# Side-chain swaps in a nanobody designed against EngB

The target is the probable GTP-binding protein EngB from Mycoplasma pneumoniae.

Target sequence: MEARFLKSASDLESCPQDSVKEVCFMGRSNVGKSSLINAFFQKKLAKTSATPGRTQLLNFFEYNRKRFVDLPGYGFAKLSKVQKEAITNLLTQFLNFRQNLTGVVLVIDSGVVTVQDQEVVKTILQTGLNFLVIANKFDKLNQSERFHTQNKLAHFLKVNPNKCLFVSAKTGYNLQVMHKQIFELFKADGQAI

Starting nanobody (the binder), numbered sequentially rather than by an antibody scheme: EVQLVESGGGLVEAGGSLRLSCVASGLTSSTGRLAWFRQVPGQEREFVSHINLVRDKTYYADSVKGRFTISRDNAKNAMYLQMNELKPDDTAVYYCAATRPSYYSSSFRIVYDFWGQGTQVTVSS

Co-folded model of the target and the binder:
């Protein structure tokens, strides 16, 4: 079933009021999250549905009878302190208290991992939600470098290495594995894949 | 007003078990989280475990994972901490804590605004 935009929301109260399970996408603004989401949907929706201000909104999509939520990016250097705090509050409230949320895709830059990424991972771990770390922009590393980088990344984030997947939205590397693993986030706790 | 009352503490030998109870009143559907913390005199409070009330998901500190189990009984407005395989290092005052409804957070950290009086757990070697 083709992916489509559903709506935007500015707070938890304006999110869909149903029981449909959700997986969300998070990441810093400069990690290529929009390109990765469009590659996942196999359709240019994240940029097509973007308006001035949508980077500060929750954007809801339907794809293959599942709901996905694109969250605002964190770490925006150009935002005011008040705007940064509003985004952080929205992300924290959504991760902790959105009843429909069942899984989290955290998109990072495989070459640039920050303290804010660590803080987000801690928040995700404390929720008990299924999650997957997608390390984007991996297209220049060989397999040996990729293996070593994956273990360094997992250690820095303090997560199991099997929760990390290295991909390139630019070249298409590993996107089929990513596609399968993102849908697996809708499964009950404790399922390995 | 949210009120939290702990019970079930006591003296136990290493390897033993205790079950702590926290009776909570005044909670709303937007309270969000209930948690256990512990404190040794002269040290900061240490996170032990929480339960997310919205999704009924639990989380544990590494030091207690596999030995402690958090649960709740909505009918009794109670939260429990089953503590197994107790070690002398588990000796502390244990506190029940809750988040405030509709709390504004300026960080990725959740803030706990309501606390019980604490219950002493002593594990002898």
């Amino acid at each position: 079933m083709e992916a489509r935009f559903l709506k935007s929301a500015s707070d938890l109260e304006s999110c869909p009021q149903d029981s449909v399970k959700e997986v969300c996408f998070m990441g810093r603004s400069n990690v290529g999250k929009s390109s990765l989401i469009n590659a996942f949907f196999q359709k240019k929706l994240a940029k097509t549905s973007a308006t001035p201000g949508r980077t500060q909104l929750l954007n809801f999509f339907e794809y293959n009878r599942k709901r996905f939520v694109d969250l605002p990016g964190y770490g925006f250097a150009k935002l005011s302190k008040v705007q940064k705090e509003a985004i952080t509050n929205l992300l924290t409230q959504f991760l902790n208290f959105r009843q429909n949320l069942t899984g989290v895709v955290l998109v990072i830059d495989s070459g640039v991992v920050t303290v804010q990424d660590q803080e987000v991972v801690k928040t995700i771990l404390q929720t008990g939600l299924n999650f997957l770390v997608i390390a984007n922009k991996f297209d220049k590393l060989n397999q040996s470098e990729r293996f070593h980088t994956q273990n360094k990344l997992a250690h820095f984030l303090k997560v199991n290495p099997n929760k990390c997947l290295f991909v390139s939205a630019k070249t298409g590397y590993n996107l089929q594995v990513m596609h399968k693993q993102i849908f697996e986030l809708f499964k009950a706790d404790g399922q390995a894949i | 007003e949210v009120q939290l009352v702990e019970s079930g503490g006591g003296l136990v030998e290493a390897g033993g078990s205790l079950r702590l109870s926290c009776v909570a009143s005044g909670l709303t559907s937007s309270t969000g989280r209930l948690a256990w913390f512990r404190q040794v005199p002269g040290q900061e409070r240490e996170f032990v475990s929480h339960i997310n009330l919205v999704r009924d998901k639990t989380y544990y500190a590494d030091s207690v994972k596999g030995r402690f189990t958090i649960s709740r009984d909505n009918a009794k407005n109670a939260m429990y901490l089953q503590m197994n395989e107790l070690k002398p290092d588990d000796t502390a005052v244990y506190y029940c804590a809750a988040t405030r409804p509709s709390y504004y957070s300026s960080s990725f950290r959740i803030v706990y605004d309501f606390w019980g009086q604490g219950t002493q757990v002593t594990v002898s070697s």

Every structure and every effect on binding described here is a computational prediction, not a measurement.

Design 1. The prediction for p.Asn52His + p.Tyr59Arg + p.Phe108Lys places it far below the starting nanobody, which is our baseline until something beats it. In the baseline's CDR2 loop, Asn52 hydrogen-bonds to the backbone of target Asn96, and Tyr59 rests against target Leu125 and Gln126. In CDR3, Phe108 nestles among target Tyr74, Thr88, Leu91 and Val120. The variant cannot be placed reliably on the target, so its contacts are unknown. A charged lysine probably suits that largely nonpolar patch poorly, though any of the swaps could contribute.

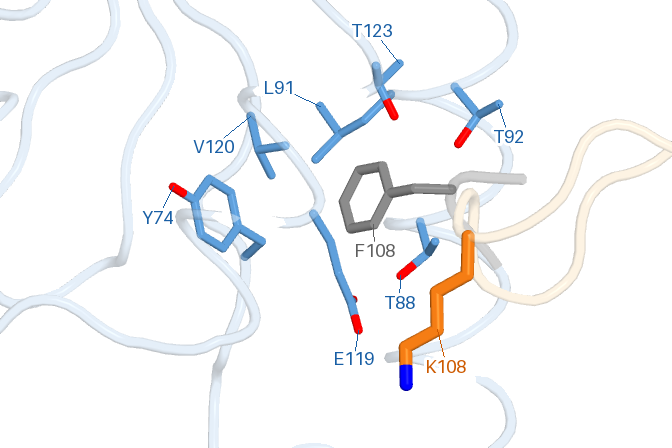
Close-up of p.Phe108Lys laid onto the baseline's pose, with the old side chain in gray, the new one in orange, and target residues including Tyr74, Leu91 and Val120 in blue. The close-ups each come from a single predicted structure, whose polar contacts are dashed; only those that persist from model to model count as bonds in the text.

Design 2. If the binder undergoes p.Arg33Glu + p.Arg55Lys + p.Tyr104Trp, its complex with the target is predicted to form far less readily. In the baseline, Arg33 of CDR1 hydrogen-bonds to target Asn96, and Tyr104 of CDR3 lies against target Asn89. Arg55 of CDR2 hydrogen-bonds to the target backbone at Leu95, Asn96 and Arg98. Lysine keeps the charge but lacks arginine's broad, flat array of hydrogen-bond donors, while glutamate reverses the charge at 33. Either could matter, but no dependable model of the complex emerges to check against. The baseline stays.

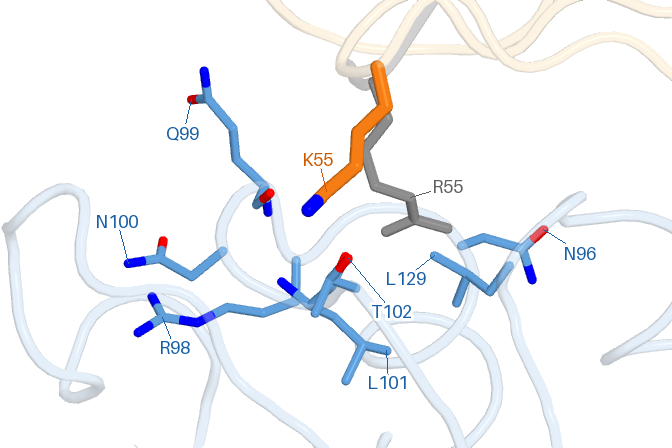
The p.Arg55Lys swap laid onto the baseline's pose, near target Asn96, Arg98, Gln99 and Leu129.

Design 3. Note that p.Lys57Thr is expected to leave the complex about as strong as before. Lys57 in the binder's CDR2 forms a salt bridge with target Asp189, whereas the short, neutral threonine only grazes target Thr127. Elsewhere, binder Ile110 gains contact with target Thr92. The salt bridge seems to contribute little, as is common for charge pairs exposed to water. The swap is not kept.

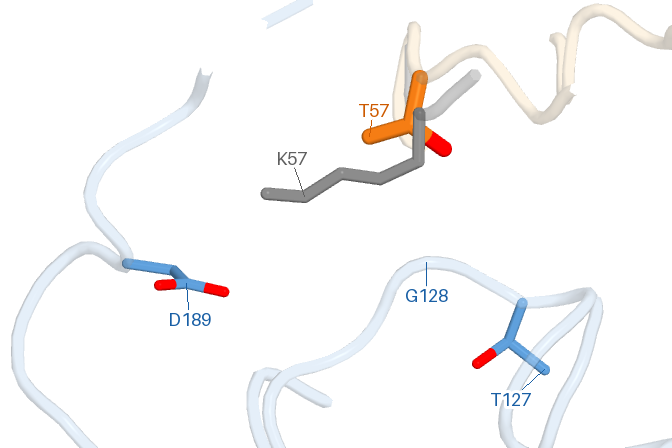
The p.Lys57Thr swap with target Thr127, Gly128 and Asp189.

Design 4. A change is made to the binder: p.Gly32Ile + p.Ser105Thr + p.Phe108Leu. The predicted outcome for binding is a steep decline. The new Ile32 in CDR1 leans on target Asn96 and Phe97, and the backbone hydrogen bond from binder position 105 moves from target Asn89 to Thr88. Leu108 occupies much of the phenylalanine's site but does not reach target Tyr74. Binder Asn52 and Ile110 also lose their contacts with target Asn96, and binder Tyr59 leaves target Leu125. Being nonpolar may not be enough at 108, although the swaps cannot be judged separately. None is carried forward.

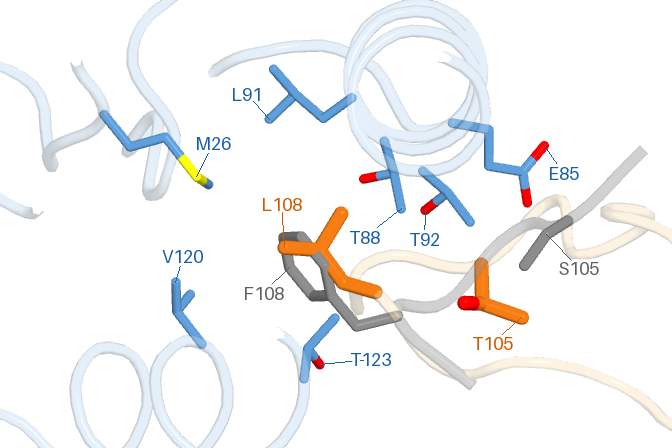
The p.Phe108Leu + p.Ser105Thr swaps among target Thr88, Leu91, Thr92, Val120 and Thr123.

Design 5. Let's talk about p.Asn52Gln + p.Arg55Ser + p.Phe108His. It badly hurts predicted binding, and the baseline stands. The modelled placement is too uncertain to read contacts from, so we have only chemistry to go on. Serine is probably too short to reach the target backbone as binder Arg55 does, and glutamine shifts the amide with which binder Asn52 meets target Asn96. Histidine keeps a ring at 108, but a smaller and more polar one.

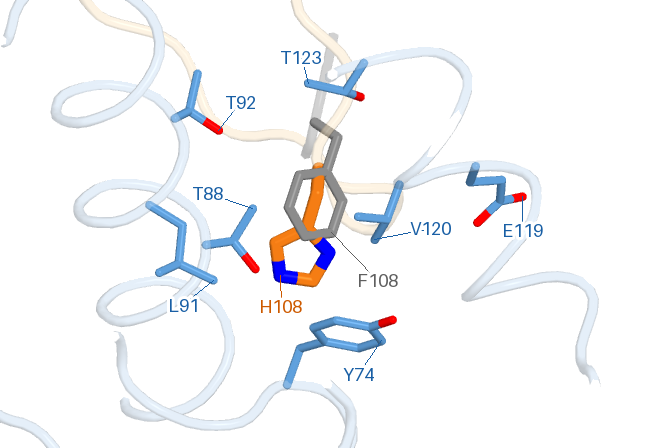
The p.Phe108His swap with target Tyr74, Thr88, Leu91 and Val120.

Design 6. Modelling p.Arg55Phe + p.Tyr59Trp + p.Phe108Ser against the target places it far below the baseline. Again there is no trustworthy arrangement of the two proteins. A phenylalanine side chain cannot donate the hydrogen bonds of binder Arg55, and serine would leave most of the space of binder Phe108 empty. Those losses plausibly account for the result, and the effect of tryptophan at 59 remains unknown. The swaps are discarded.

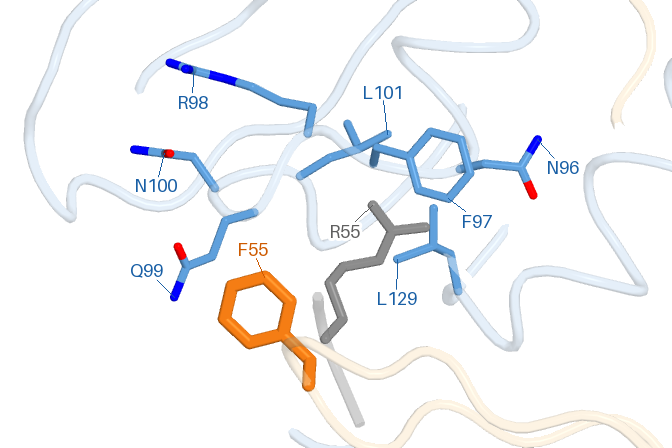
The p.Arg55Phe swap laid onto the baseline's pose, beside target Asn96, Arg98, Gln99 and Leu129.

Design 7. If the binder undergoes p.Pro101Lys, the complex is predicted to form more readily. Pro101 in CDR3 has no consistent contact with the target, but lysine lies against target Phe97, while binder Tyr59 slips off target Leu125. Lysine's charge sits at the end of a hydrocarbon chain that can cover an aromatic ring, which may explain the gain. Removing proline may also let the loop settle differently. This design becomes the baseline.

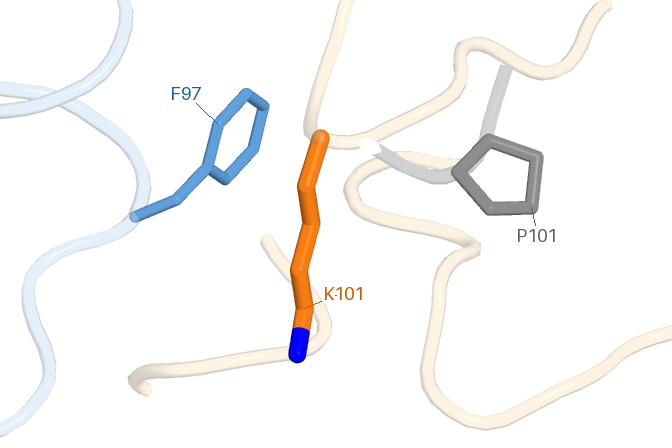
The p.Pro101Lys swap beside target Phe97, with the old binder laid onto the new pose.

Design 8. Note that p.Ser105Lys is expected to weaken the complex. Binder Ser105 has a backbone hydrogen bond with target Asn89. With lysine that bond disappears, and the residue merely brushes target Glu85 and Thr88. Gains elsewhere, including a salt bridge from binder Lys57 to target Asp189, do not make up the difference. A small residue probably lets this part of CDR3 sit snugly against the target helix. Ser105 stays.

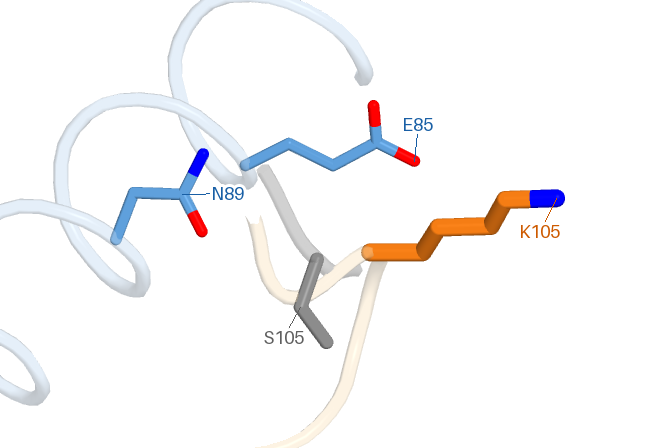
The p.Ser105Lys swap with target Glu85 and Asn89.

Design 9. The binder receives p.Gly32Tyr, and the computed outcome for binding is a decline. Glycine hardly reaches target Phe97, while tyrosine presses against both it and target Asn96. However, hydrogen bonds vanish between binder Arg55 and the backbone of target Asn96, binder Tyr103 and target Gln93, and binder Tyr104 and target Glu85. The added bulk seems to buy local contact at the expense of the neighbouring loops. The baseline keeps its glycine.

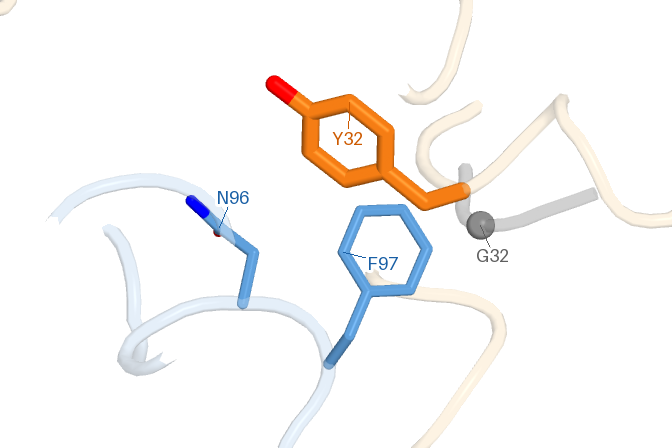
The p.Gly32Tyr swap with target Asn96 and Phe97.

Design 10. Let's talk about p.Arg33Met + p.Arg100Pro. It helps predicted binding. Binder position 33 trades a hydrogen bond to target Asn96 for contact with target Phe97, a natural partner for flexible, nonpolar methionine. Position 100 in CDR3 only skims that ring before and after, so any effect of proline may come through loop shape. Binder Arg55 adds hydrogen bonds to the target backbone at Phe94 and Leu101, and binder Tyr59 regains target Leu125, though binder Tyr104 loses its packing against target Glu85. Neither swap can be credited alone, and both enter the baseline.

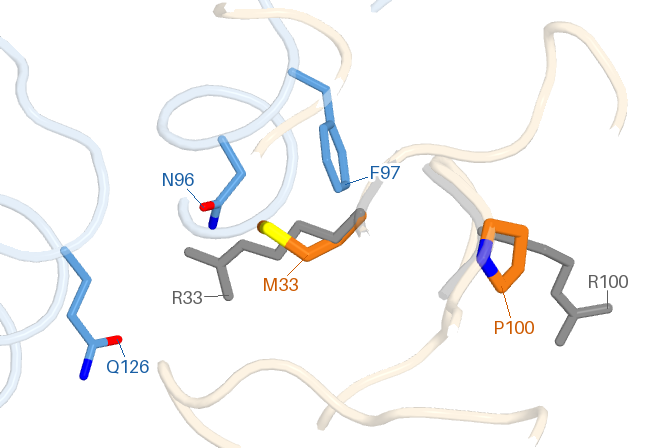
The p.Arg33Met + p.Arg100Pro swaps with target Asn96, Phe97 and Gln126.

Design 11. The prediction for p.Gly32Ile places it below the new baseline. Isoleucine makes fuller contact with target Phe97 than glycine does, but binder Lys101 loses its place on that ring, and binder Tyr104 loses its hydrogen bond to target Glu85. As with tyrosine, a large side chain at 32 appears to displace existing contacts. The swap is dropped.

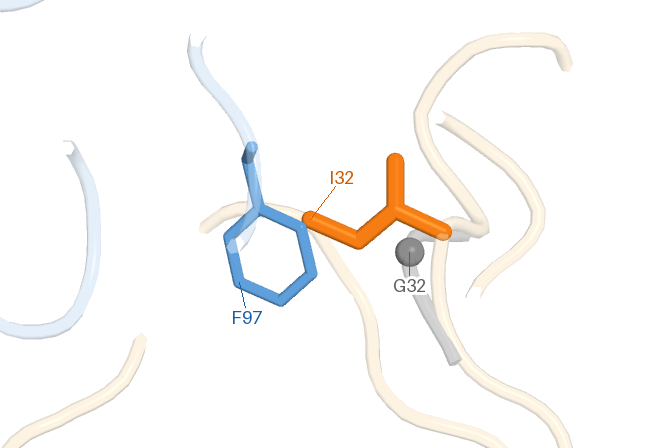
The p.Gly32Ile swap beside target Phe97.

Design 12. With p.Tyr103Ser + p.Tyr104Arg + p.Ser107Gly, all in CDR3, the complex is expected to form more readily. Ser103 keeps a backbone hydrogen bond with target Gln93 but gives up the tyrosine's contacts with target Thr92 and Phe97. Arg104 lacks the hydrogen bond to target Glu85 and only grazes target Asn89, while position 107 stays at the fringe of the interface. In return, binder Ser102 gains a backbone hydrogen bond with target Gln93, and binder Met33 and Arg55 reach target Asn96 and Thr127, respectively. These mixed contacts do not clearly explain the improvement. All three swaps join the baseline.

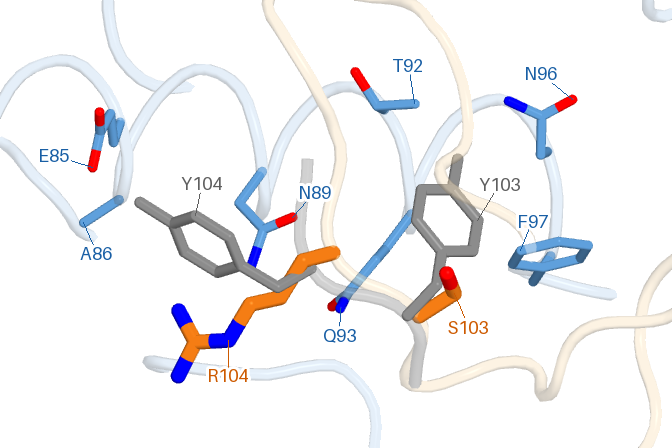
The p.Tyr103Ser + p.Tyr104Arg swaps along target Glu85, Asn89, Thr92, Gln93 and Phe97.

Design 13. Note that p.Lys57Gln is expected to leave binding essentially unchanged. In this baseline, binder Lys57 scarcely meets target Thr127. Glutamine sits against it and hydrogen-bonds to the backbone of target Gln126, but binder Arg55 loses its contacts with target Leu101 and Thr127. The gains and losses may cancel, and position 57 again looks tolerant. Lysine is retained.

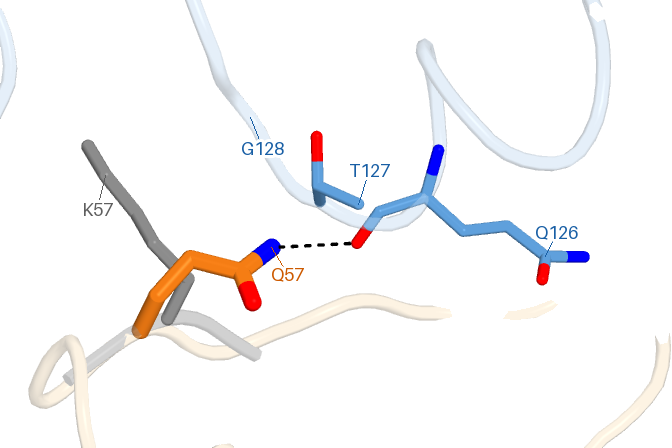
The p.Lys57Gln swap with target Gln126, Thr127 and Gly128.

Design 14. A change is made to the binder: p.Tyr59Gly + p.Ser105Ile. The outcome is a large decline in predicted binding. Glycine removes the ring that rests on target Gln126. Isoleucine touches target Asn89, Thr92 and Gln93, but forfeits the backbone and side-chain hydrogen bonds between binder Ser105 and target Asn89. Binder Met33, Phe108 and Ile110 also lose contact with target Asn96, Tyr74 and Thr92, respectively. This fits a preference for serine at 105, though the missing tyrosine may share the blame. Neither swap is kept.

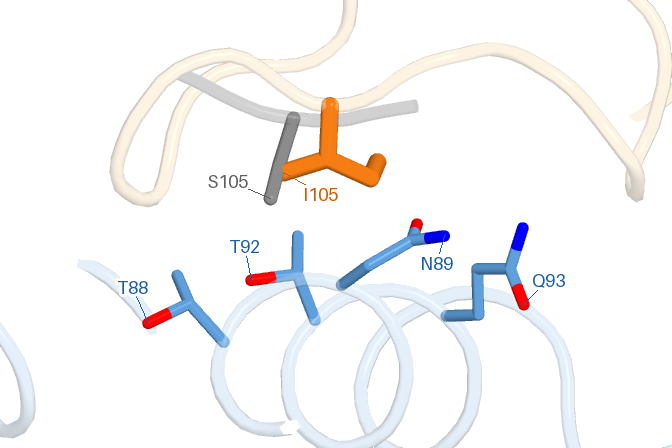
The p.Ser105Ile swap with target Thr88, Asn89, Thr92 and Gln93.

Design 15. Let's talk about p.Tyr59His. It makes little difference to predicted binding. Histidine lies against target Gln126 as tyrosine does, and adds a hydrogen bond to it. Binder Lys57 picks up target Gly128, while binder Met33 loses target Asn96. Either ring seems adequate here, perhaps because a new hydrogen bond at the surface mostly replaces one made to water. The baseline is unchanged.

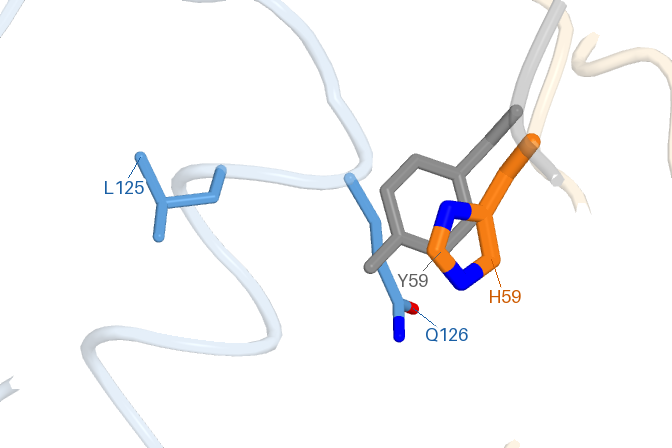
The p.Tyr59His swap with target Leu125 and Gln126.

Design 16. Modelling p.Gly107Leu + p.Phe108Ile + p.Ile110Pro places it far below the baseline. Binder Leu107 makes only glancing contact with target Thr123. Ile108 still meets target Tyr74, Thr88 and Leu91 and gains a backbone hydrogen bond with target Thr123, but misses target Val120. Pro110 keeps target Thr92 while losing Asn96 and Phe97. Binder Arg55 shifts its contacts, and a new salt bridge from binder Arg109 to target Glu119 does not rescue the design. Poorer packing at 108 and 110 is a likely cause, and the swaps are set aside.

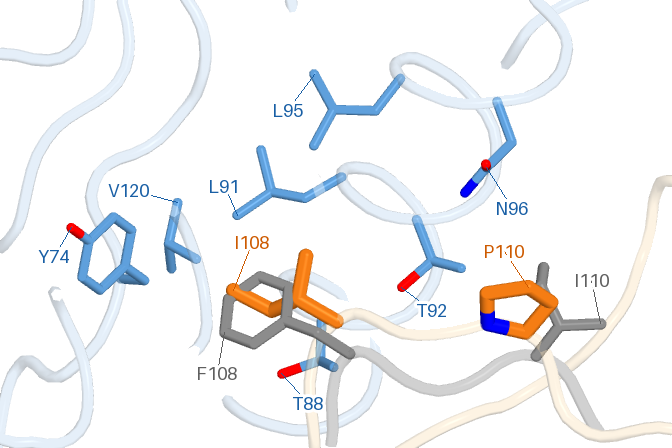
The p.Phe108Ile + p.Ile110Pro swaps with target Tyr74, Leu91, Thr92, Asn96 and Val120.

The best overall is design 12, which carries p.Arg33Met + p.Arg100Pro + p.Pro101Lys + p.Tyr103Ser + p.Tyr104Arg + p.Ser107Gly. It is predicted to bind far better than the starting nanobody, and its interface is modelled with confidence.

Final sequence: EVQLVESGGGLVEAGGSLRLSCVASGLTSSTGMLAWFRQVPGQEREFVSHINLVRDKTYYADSVKGRFTISRDNAKNAMYLQMNELKPDDTAVYYCAATPKSSRSSGFRIVYDFWGQGTQVTVSS

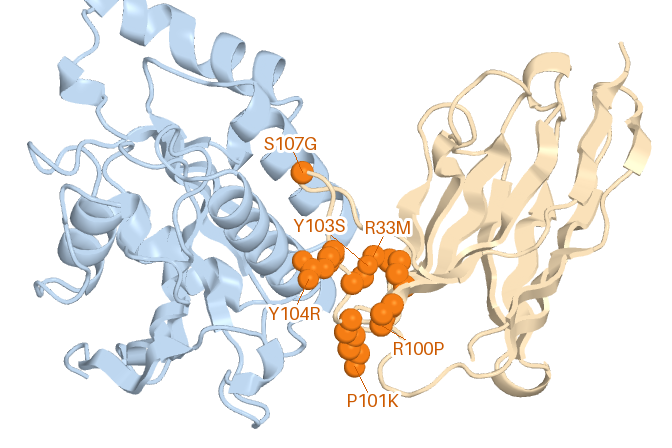
The whole final complex, with the target in pale blue, the binder in pale orange, and side chains that differ from the start as orange spheres.

Against EngB, the predictions favor a binder with phenylalanine at 108, spanning target Tyr74, Thr88, Leu91 and Val120, and arginine at 55, hydrogen-bonding to the target backbone around Leu95 to Leu101 with support from binder Asn52. Every design that replaces Phe108 or Arg55 fares far worse, although always with other swaps present. Around target Phe97, the predictions favor side chains with nonpolar reach, as in binder Met33, Val54, Lys101 and Ile110; of these, only the lysine's benefit is shown in isolation. Along the target helix at Asn89 and Gln93, they favor small residues that allow backbone hydrogen bonds, most clearly serine at binder position 105.

Binder position 57 tolerates threonine or glutamine, and 59 accepts histidine, without predicted gain. The predictions argue against bulk at 32 or 105, against giving up the phenyl ring at 108, and against adding a contact at the cost of those its neighbours already make.